The starting design was an antibody Fv modelled against a DUF4926 domain-containing protein from Cyanophyceae, possibly just one domain of it.

Target sequence: MKANVYDLVKTSTQVQSDFKPEITIPTGTIGTVIEYYEQPEGYAVDLAIPNEQLVGGYEYHNVILLPQQFVVIKKFETSEKIAG

Starting Fv: VH: EVQLVESGGGLVQPGGSLRLSCAASGFDIDDYSMHWVRQAPGKGLEWVASIFLLLGTTYYADSVKGRFTISADTSKNTAYLQMNSLRAEDTAVYYCARSGAPSPRTAFFAYWGQGTLVTVSS VL: DIQMTQSPSSLSASVGDRVTITCRASQSINNFLAWYQQKPGKAPKLLIYSASILQSGVPSRFSGSRSGTDFTLTISSLQPEDFATYYCQQTWLSSDKPLTFGQGTKVEIK

In silico complex, binder last:
Amino acid sequence: MKANVYDLVKTSTQVQSDFKPEITIPTGTIGTVIEYYEQPEGYAVDLAIPNEQLVGGYEYHNVILLPQQFVVIKKFETSEKIAG
Amino acid sequence: EVQLVESGGGLVQPGGSLRLSCAASGFDIDDYSMHWVRQAPGKGLEWVASIFLLLGTTYYADSVKGRFTISADTSKNTAYLQMNSLRAEDTAVYYCARSGAPSPRTAFFAYWGQGTLVTVSS
Amino acid sequence: DIQMTQSPSSLSASVGDRVTITCRASQSINNFLAWYQQKPGKAPKLLIYSASILQSGVPSRFSGSRSGTDFTLTISSLQPEDFATYYCQQTWLSSDKPLTFGQGTKVEIK
């Protein structure tokens, strides 16, 4: 398993969007892992896509990524149980 | 150990300004989103503002938009809330909070400061 | 904006009781919901995130569940330290939908 839910990732290749097939999502696009799939291994990622017309400057789209299409840039560190 | 310490609260007249600080330790503020949440005396919680430095994004509640500015200084590991044109309804305890996830949109507040009181009164 | 409606506004219970608090979202929020506990004069404390995931260090008597837009916090056996106010919160920030909290539920000793 390459990534956990809530890991911060960035795309390492160009990605075609399922929601707007005419849009190519560039390398280096930041996103959050929302869901993990098995068989085949896949990840639903909430990608931050620049849109200067929106407050905050980004619109967000859920895109399914394969493990080779992204790198993890910050792990979600679940608080460990208190010793005991 | 993650800690957040707010400061800068006090008594101010309507139309005045204050700057709140949130000194963070135990983590790097450019890794997580930072937030301000306020609570008026005897009332519930109200989200105020958020910042996510990696994307340079800021968001504001409609009640404070145009009057408040959230910012951060990574060299001091500190977030700020500049409050201008203060009104009586801005009277509250102001909490600084950090998200549990390193995400621009996932804003559950895993860590909180103890709050700083802002009183806006004539 | 997404309205978060908690019920009841308050309740009285005895130590050992099973306590249930509900929170309804005015529109779909998937599982992006958190529960907080707040005692007088203190900051809120995160109990549950993603509707059902227990925050580290929170006792296992706390649990969360979701049915559509209805969310439930359950305390299976109320303890003396659980008398507090509880808030739900919609946690998914967007350009046009602010983060919102429920109005709170005060749990008092019977």

Numbering runs sequentially along each chain. Binder residues are marked VH or VL, and unmarked residues are the target's. CDR-H3 lay across the strand residues Y6, L8, T32, D46 and Y60 and reached F76 in a loop. CDR-H2 covered L8, I30, G56 and Y58, CDR-H1 met K74, and VL touched Y6, I34, D46, V55, F76 and S79.

All structures and effects here came from computation, not from experiment. Each mutant was made from and compared with the best design so far, the template, which stayed the same unless a swap is said to have been kept.

VH L55G removed a CDR-H2 side chain that rested against I30 and Y58. The swap was predicted to diminish binding sharply, and the mutant could not be placed on the target with confidence. Glycine probably left that hydrophobic patch uncovered, and it may also have loosened the loop.

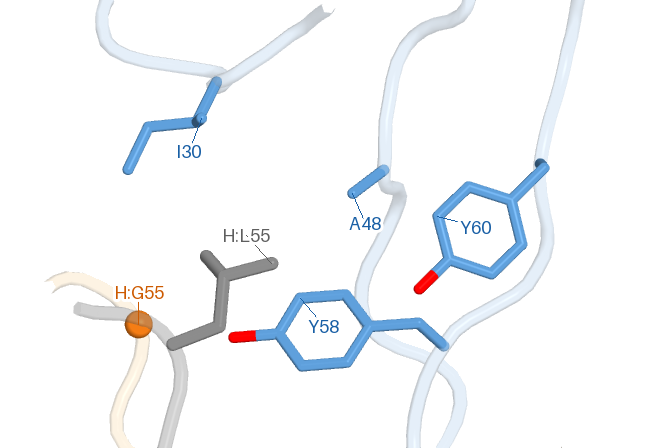
VH L55G is shown near I30, Y58 and Y60, with the old side chain in gray, the new residue in orange and target residues in blue. Each close-up shows one of several predicted models, with close polar atoms joined by dashes; the discussion ignores those that don't recur across predictions.

In CDR-H3, VH F108L replaced a ring that touched both Y6 and F76. This mutant was far less likely to bind, by the model. The leucine held no steady contact with the target, and VL Y49 lost Y6 as well. Greasiness alone seemed insufficient, with a broad, flat ring needed to fill out this aromatic cluster.

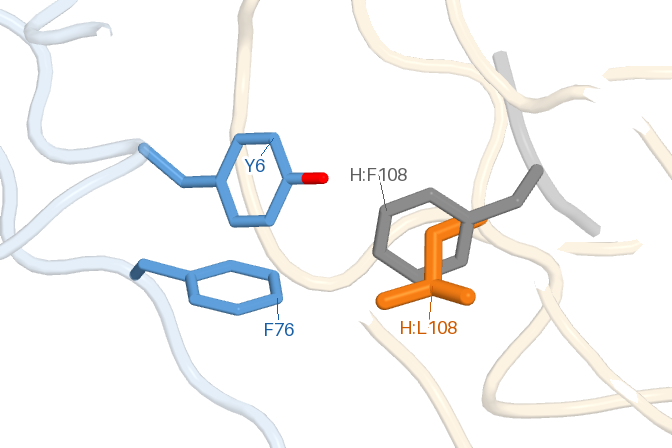
VH F108L is shown with target Y6 and F76.

VH T57S took a methyl group off a CDR-H2 threonine lying against G56 and Y58. It was computed to be favorable and was kept in the template. The serine gave up Y58 but stayed on G56 and hydrogen-bonded to its backbone. Without the methyl, the hydroxyl was probably freer to turn toward the target's main chain.

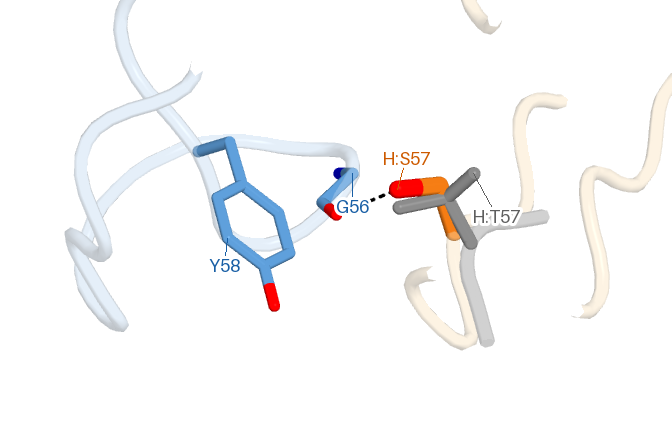
VH T57S sits beside target G56 and Y58.

Nearby in the template, VH Y59 leaned on the loop residues V55 and G56, and VH Y59M exchanged it for a flexible chain. The swap was expected to reduce affinity. Methionine touched only G56, while VH S57 shifted its packing from G56 to Y58. A slimmer side chain apparently covered this loop less well.

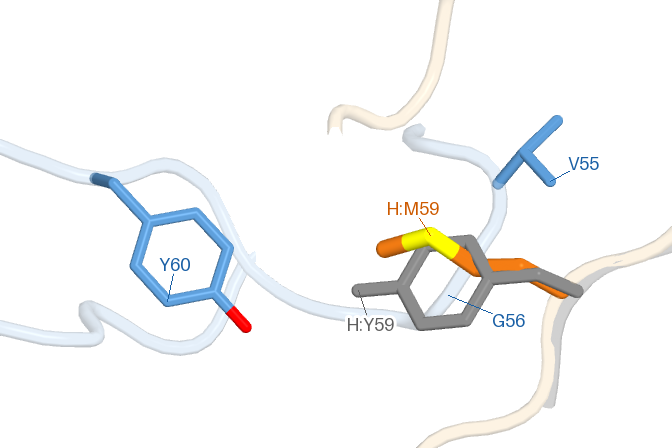
Target V55, G56 and Y60 are drawn around VH Y59M.

VH T106K put a long, charged residue in CDR-H3 where threonine had touched Y6. The computed effect was strongly unfavorable. No reliable bound arrangement emerged, so any explanation is tentative, but lysine may have been too long or too costly to strip of water beside the ring.

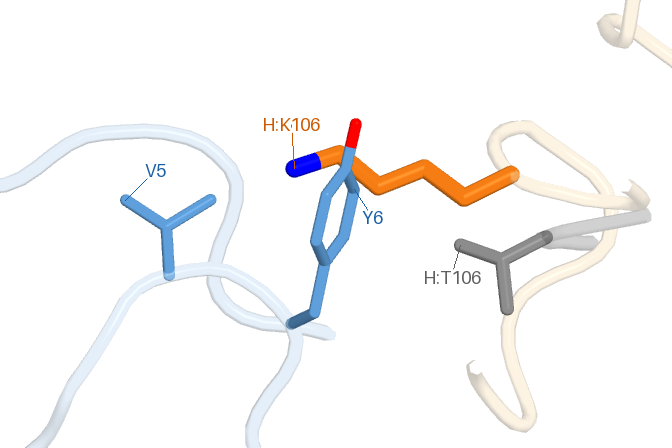
VH T106K is laid onto the template's pose, with target V5 and Y6.

At the same contact with Y6, VH T106I traded the threonine's hydroxyl for hydrocarbon. The model made this mutant more likely to bind, and it became the template, now carrying VH T57S/T106I. Isoleucine still touched Y6 and added no new partner. It presumably made a snugger, less polar contact while preserving threonine's branched shape.

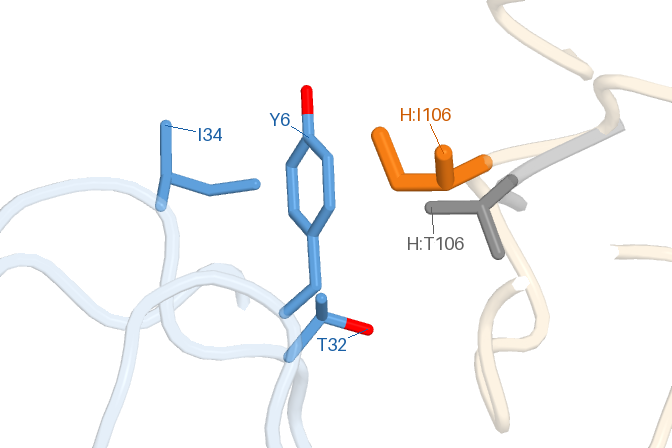
VH T106I appears with target Y6, T32 and I34.

VH I106A then cut that isoleucine on Y6 back to a methyl. A large loss of affinity was expected. Alanine still reached Y6, but VH A101 lost Y6, VH P102 lost K74 and VH F52 lost L8. New contacts formed from VH L54 to L8, VH R105 to D46 and VL F32 to I34. The reshuffling suggested that branched bulk here helped seat the surrounding loops.

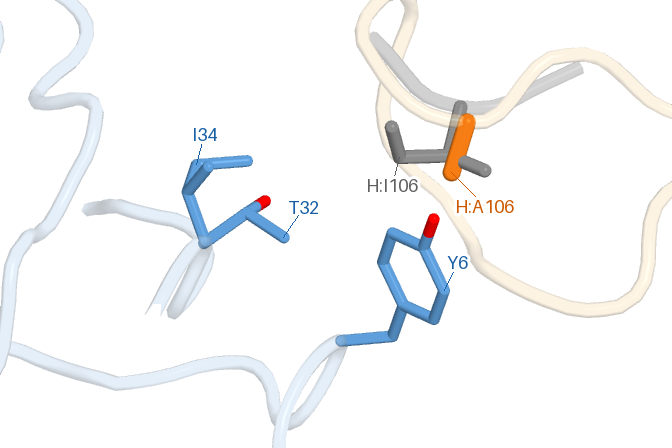
Target Y6, T32 and I34 are shown around VH I106A.

VH S103D placed a carboxylate on a CDR-H3 serine that touched T32 and hydrogen-bonded to it. Binding was predicted to diminish greatly. Aspartate retained both interactions, and new links appeared: VH R98 formed a salt bridge with E77, while VH G100 and VH Y32 hydrogen-bonded to the backbones of E77 and K75, respectively. However, VH A101 came off Y6, VH P102 off F76 and VH P104 off Y60. The charge may have displaced the loop, trading close packing for less valuable polar contacts.

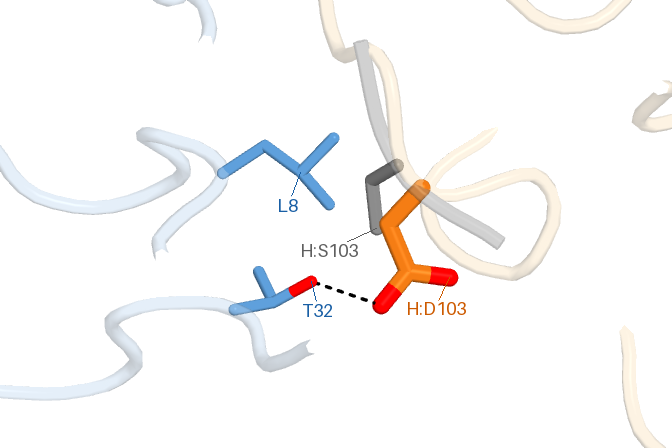
VH S103D is drawn next to target L8 and T32.

Next door, VH P102E replaced a proline nestled among L8, K74 and F76. This was computed to be highly unfavorable. Glutamate stayed against K74, formed a salt bridge with it and used its backbone to hydrogen-bond to T32. It no longer touched L8 or F76, and VH F52 also lost L8. The ion pair apparently could not make up for proline's nonpolar contacts and rigidity.

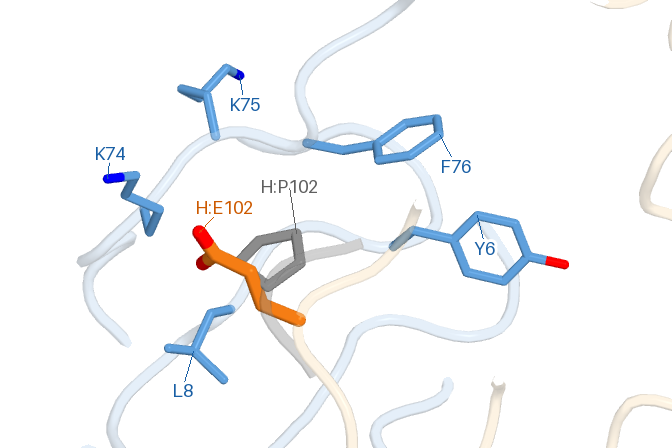
VH P102E is shown among target Y6, L8, K74, K75 and F76.

In CDR-L2, VL S56Q lengthened a serine that only grazed S79. Predicted binding was essentially unchanged. Glutamine made fuller contact with S79, but this spot at the edge of the interface probably offered little to gain.

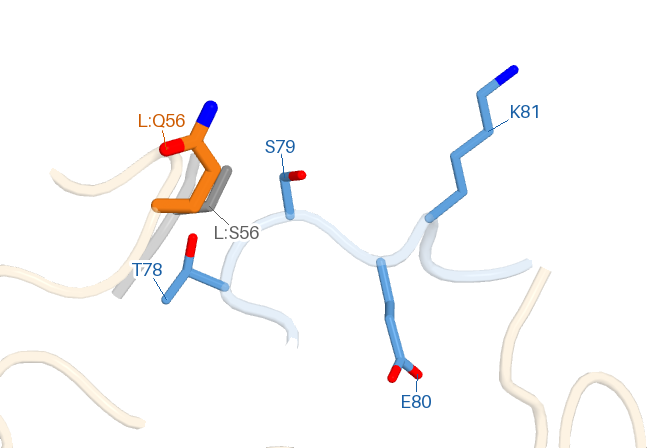
VL S56Q appears beside target T78, S79, E80 and K81.

VL W92F shrank a CDR-L3 ring that lay against I34 and D46. The mutant was about as likely to bind as the template, by the model. Phenylalanine lost I34 and just brushed D46, but VH I106 picked up I34, which may have compensated.

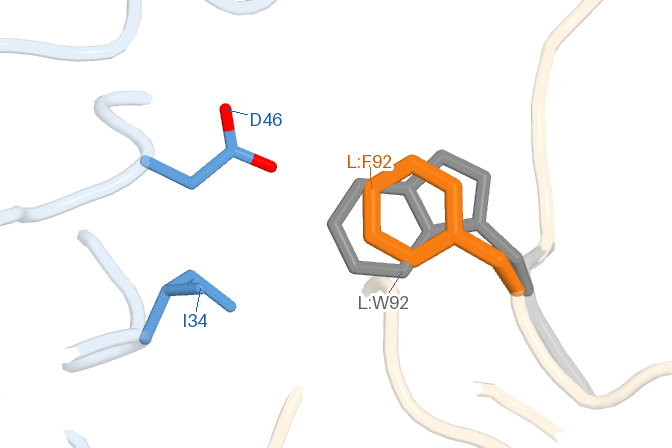
VL W92F is shown with target I34 and D46.

Back in CDR-H2, VH Y59I substituted a branched aliphatic residue for the tyrosine on V55 and G56. The swap was predicted to diminish binding. Isoleucine made only glancing contact with G56, and VH S57 no longer nestled against that glycine. Like methionine, it seemed unable to span the loop.

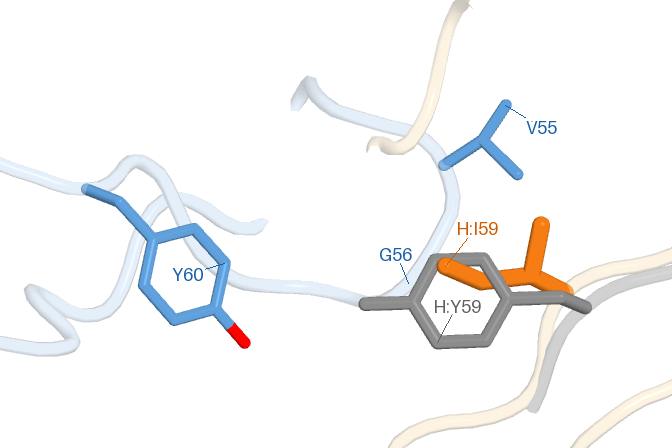
VH Y59I is drawn near target V55, G56 and Y60.

VH S57A deleted the hydroxyl from the serine that touched G56 and bonded to its backbone. Affinity was expected to fall. Alanine contacted Y58 instead, and VH Y59 gained a hydrogen bond to Y60, while VH P104 lost Y60 and VL Y49 lost Y6. This supported the idea that serine's advantage lay in its hydrogen bond rather than in small size alone.

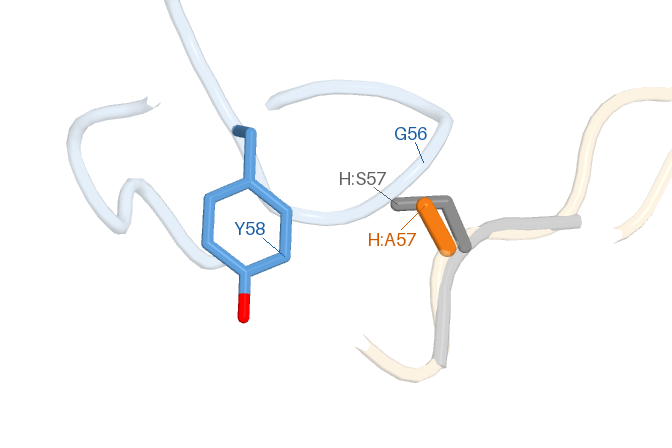
Target G56 and Y58 are shown with VH S57A.

VH Y59F left the ring over V55 and G56 and removed only its hydroxyl. The change was computed to be unfavorable. Phenylalanine held G56 but not V55, and VL Y49 lost Y6. Aromaticity was therefore not the whole story, though the contacts did not explain the hydroxyl's role, since it had no hydrogen bond to the target in the template.

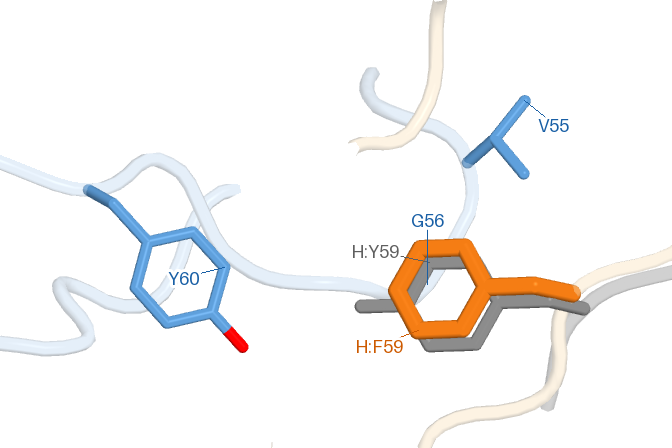
VH Y59F sits near target V55, G56 and Y60.

VL S95N introduced an amide at a CDR-L3 serine touching V55. It was computed to be roughly neutral. Asparagine rested on L54 and hydrogen-bonded to the backbones of V55 and Y58. Those bonds may have done little more than replace bonds to water.

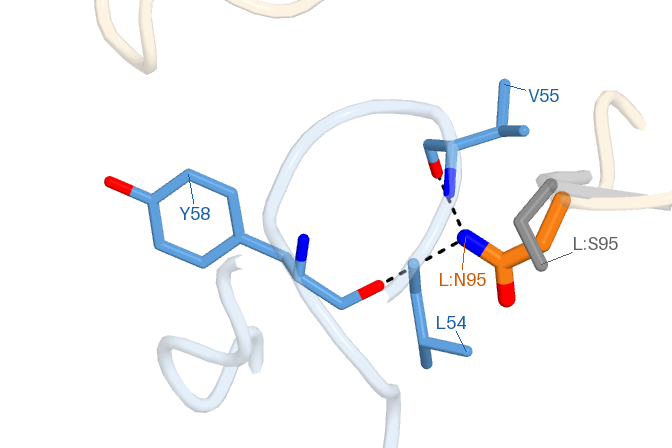
VL S95N is shown with target L54, V55 and Y58.

VH F108R put a positive charge in place of the ring touching Y6 and F76. This mutant was much less likely to bind, by the model, which found no trustworthy way to dock it. Arginine can stack on aromatic rings, but here it seemed no better able than leucine to stand in for phenylalanine.

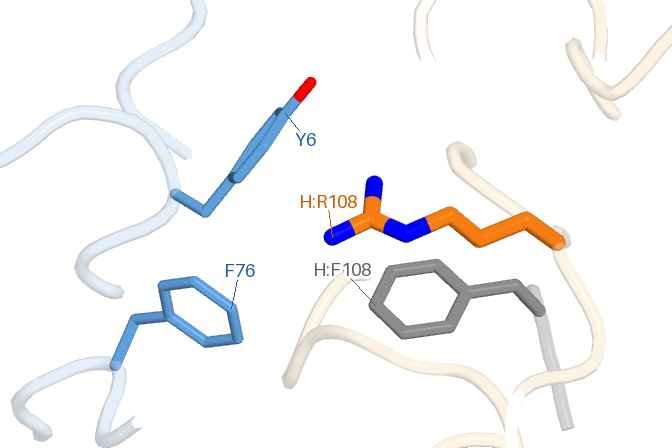
VH F108R appears with target Y6 and F76.

VH L55I moved the branch point of the leucine on I30 and Y58. The swap was expected to reduce affinity. Isoleucine retained both contacts and added a hydrogen bond from its backbone to Y58. However, VH S57 lost its bond to G56 and came against Y58, and VH P104 lost Y60. Branching close to the main chain probably nudged CDR-H2 out of position.

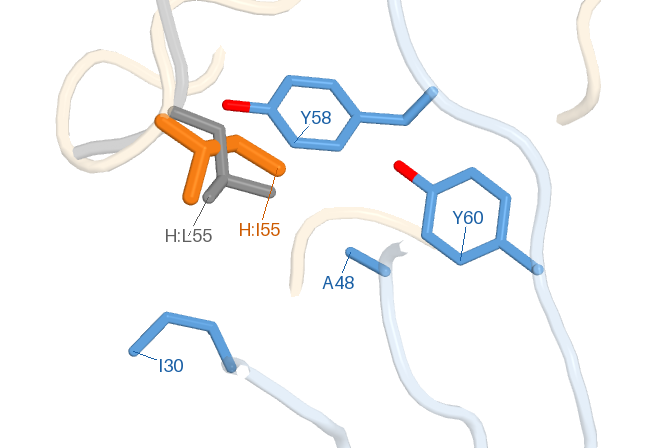
VH L55I is drawn among target I30, A48, Y58 and Y60.

The best design overall was VH T57S/T106I with VL unchanged. It had a confidently modelled interface and was far more likely to bind than the starting Fv, by the model.

Final Fv: VH: EVQLVESGGGLVQPGGSLRLSCAASGFDIDDYSMHWVRQAPGKGLEWVASIFLLLGSTYYADSVKGRFTISADTSKNTAYLQMNSLRAEDTAVYYCARSGAPSPRIAFFAYWGQGTLVTVSS VL: DIQMTQSPSSLSASVGDRVTITCRASQSINNFLAWYQQKPGKAPKLLIYSASILQSGVPSRFSGSRSGTDFTLTISSLQPEDFATYYCQQTWLSSDKPLTFGQGTKVEIK

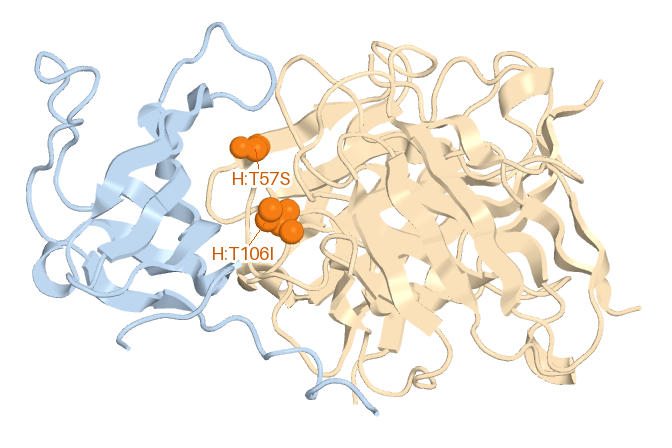
The final complex shows the target in pale blue, the binder in pale orange and the side chains that differ from the start as orange spheres.

For this target, the predictions favored close, mostly nonpolar packing by CDR-H3: phenylalanine at VH 108 against Y6 and F76, isoleucine at VH 106 against Y6, and proline at VH 102 between L8, K74 and F76. Small, neutral VH S103 suited T32. In CDR-H2 they favored leucine at VH 55 over I30 and Y58, serine at VH 57 for the G56 backbone, and tyrosine at VH 59 over V55 and G56. The salt bridges from VH D31 to K74 and VH R105 to D46 were present in both the starting and final designs, but were never tested directly. VL 56, 92 and 95 each tolerated the swap tried.

The predictions argued against adding charge at VH 102, 103, 106 or 108 and against shrinking the side chains at VH 55, 106 or 108. Extra hydrogen bonds or salt bridges did not rescue any mutant that disturbed the packing around them.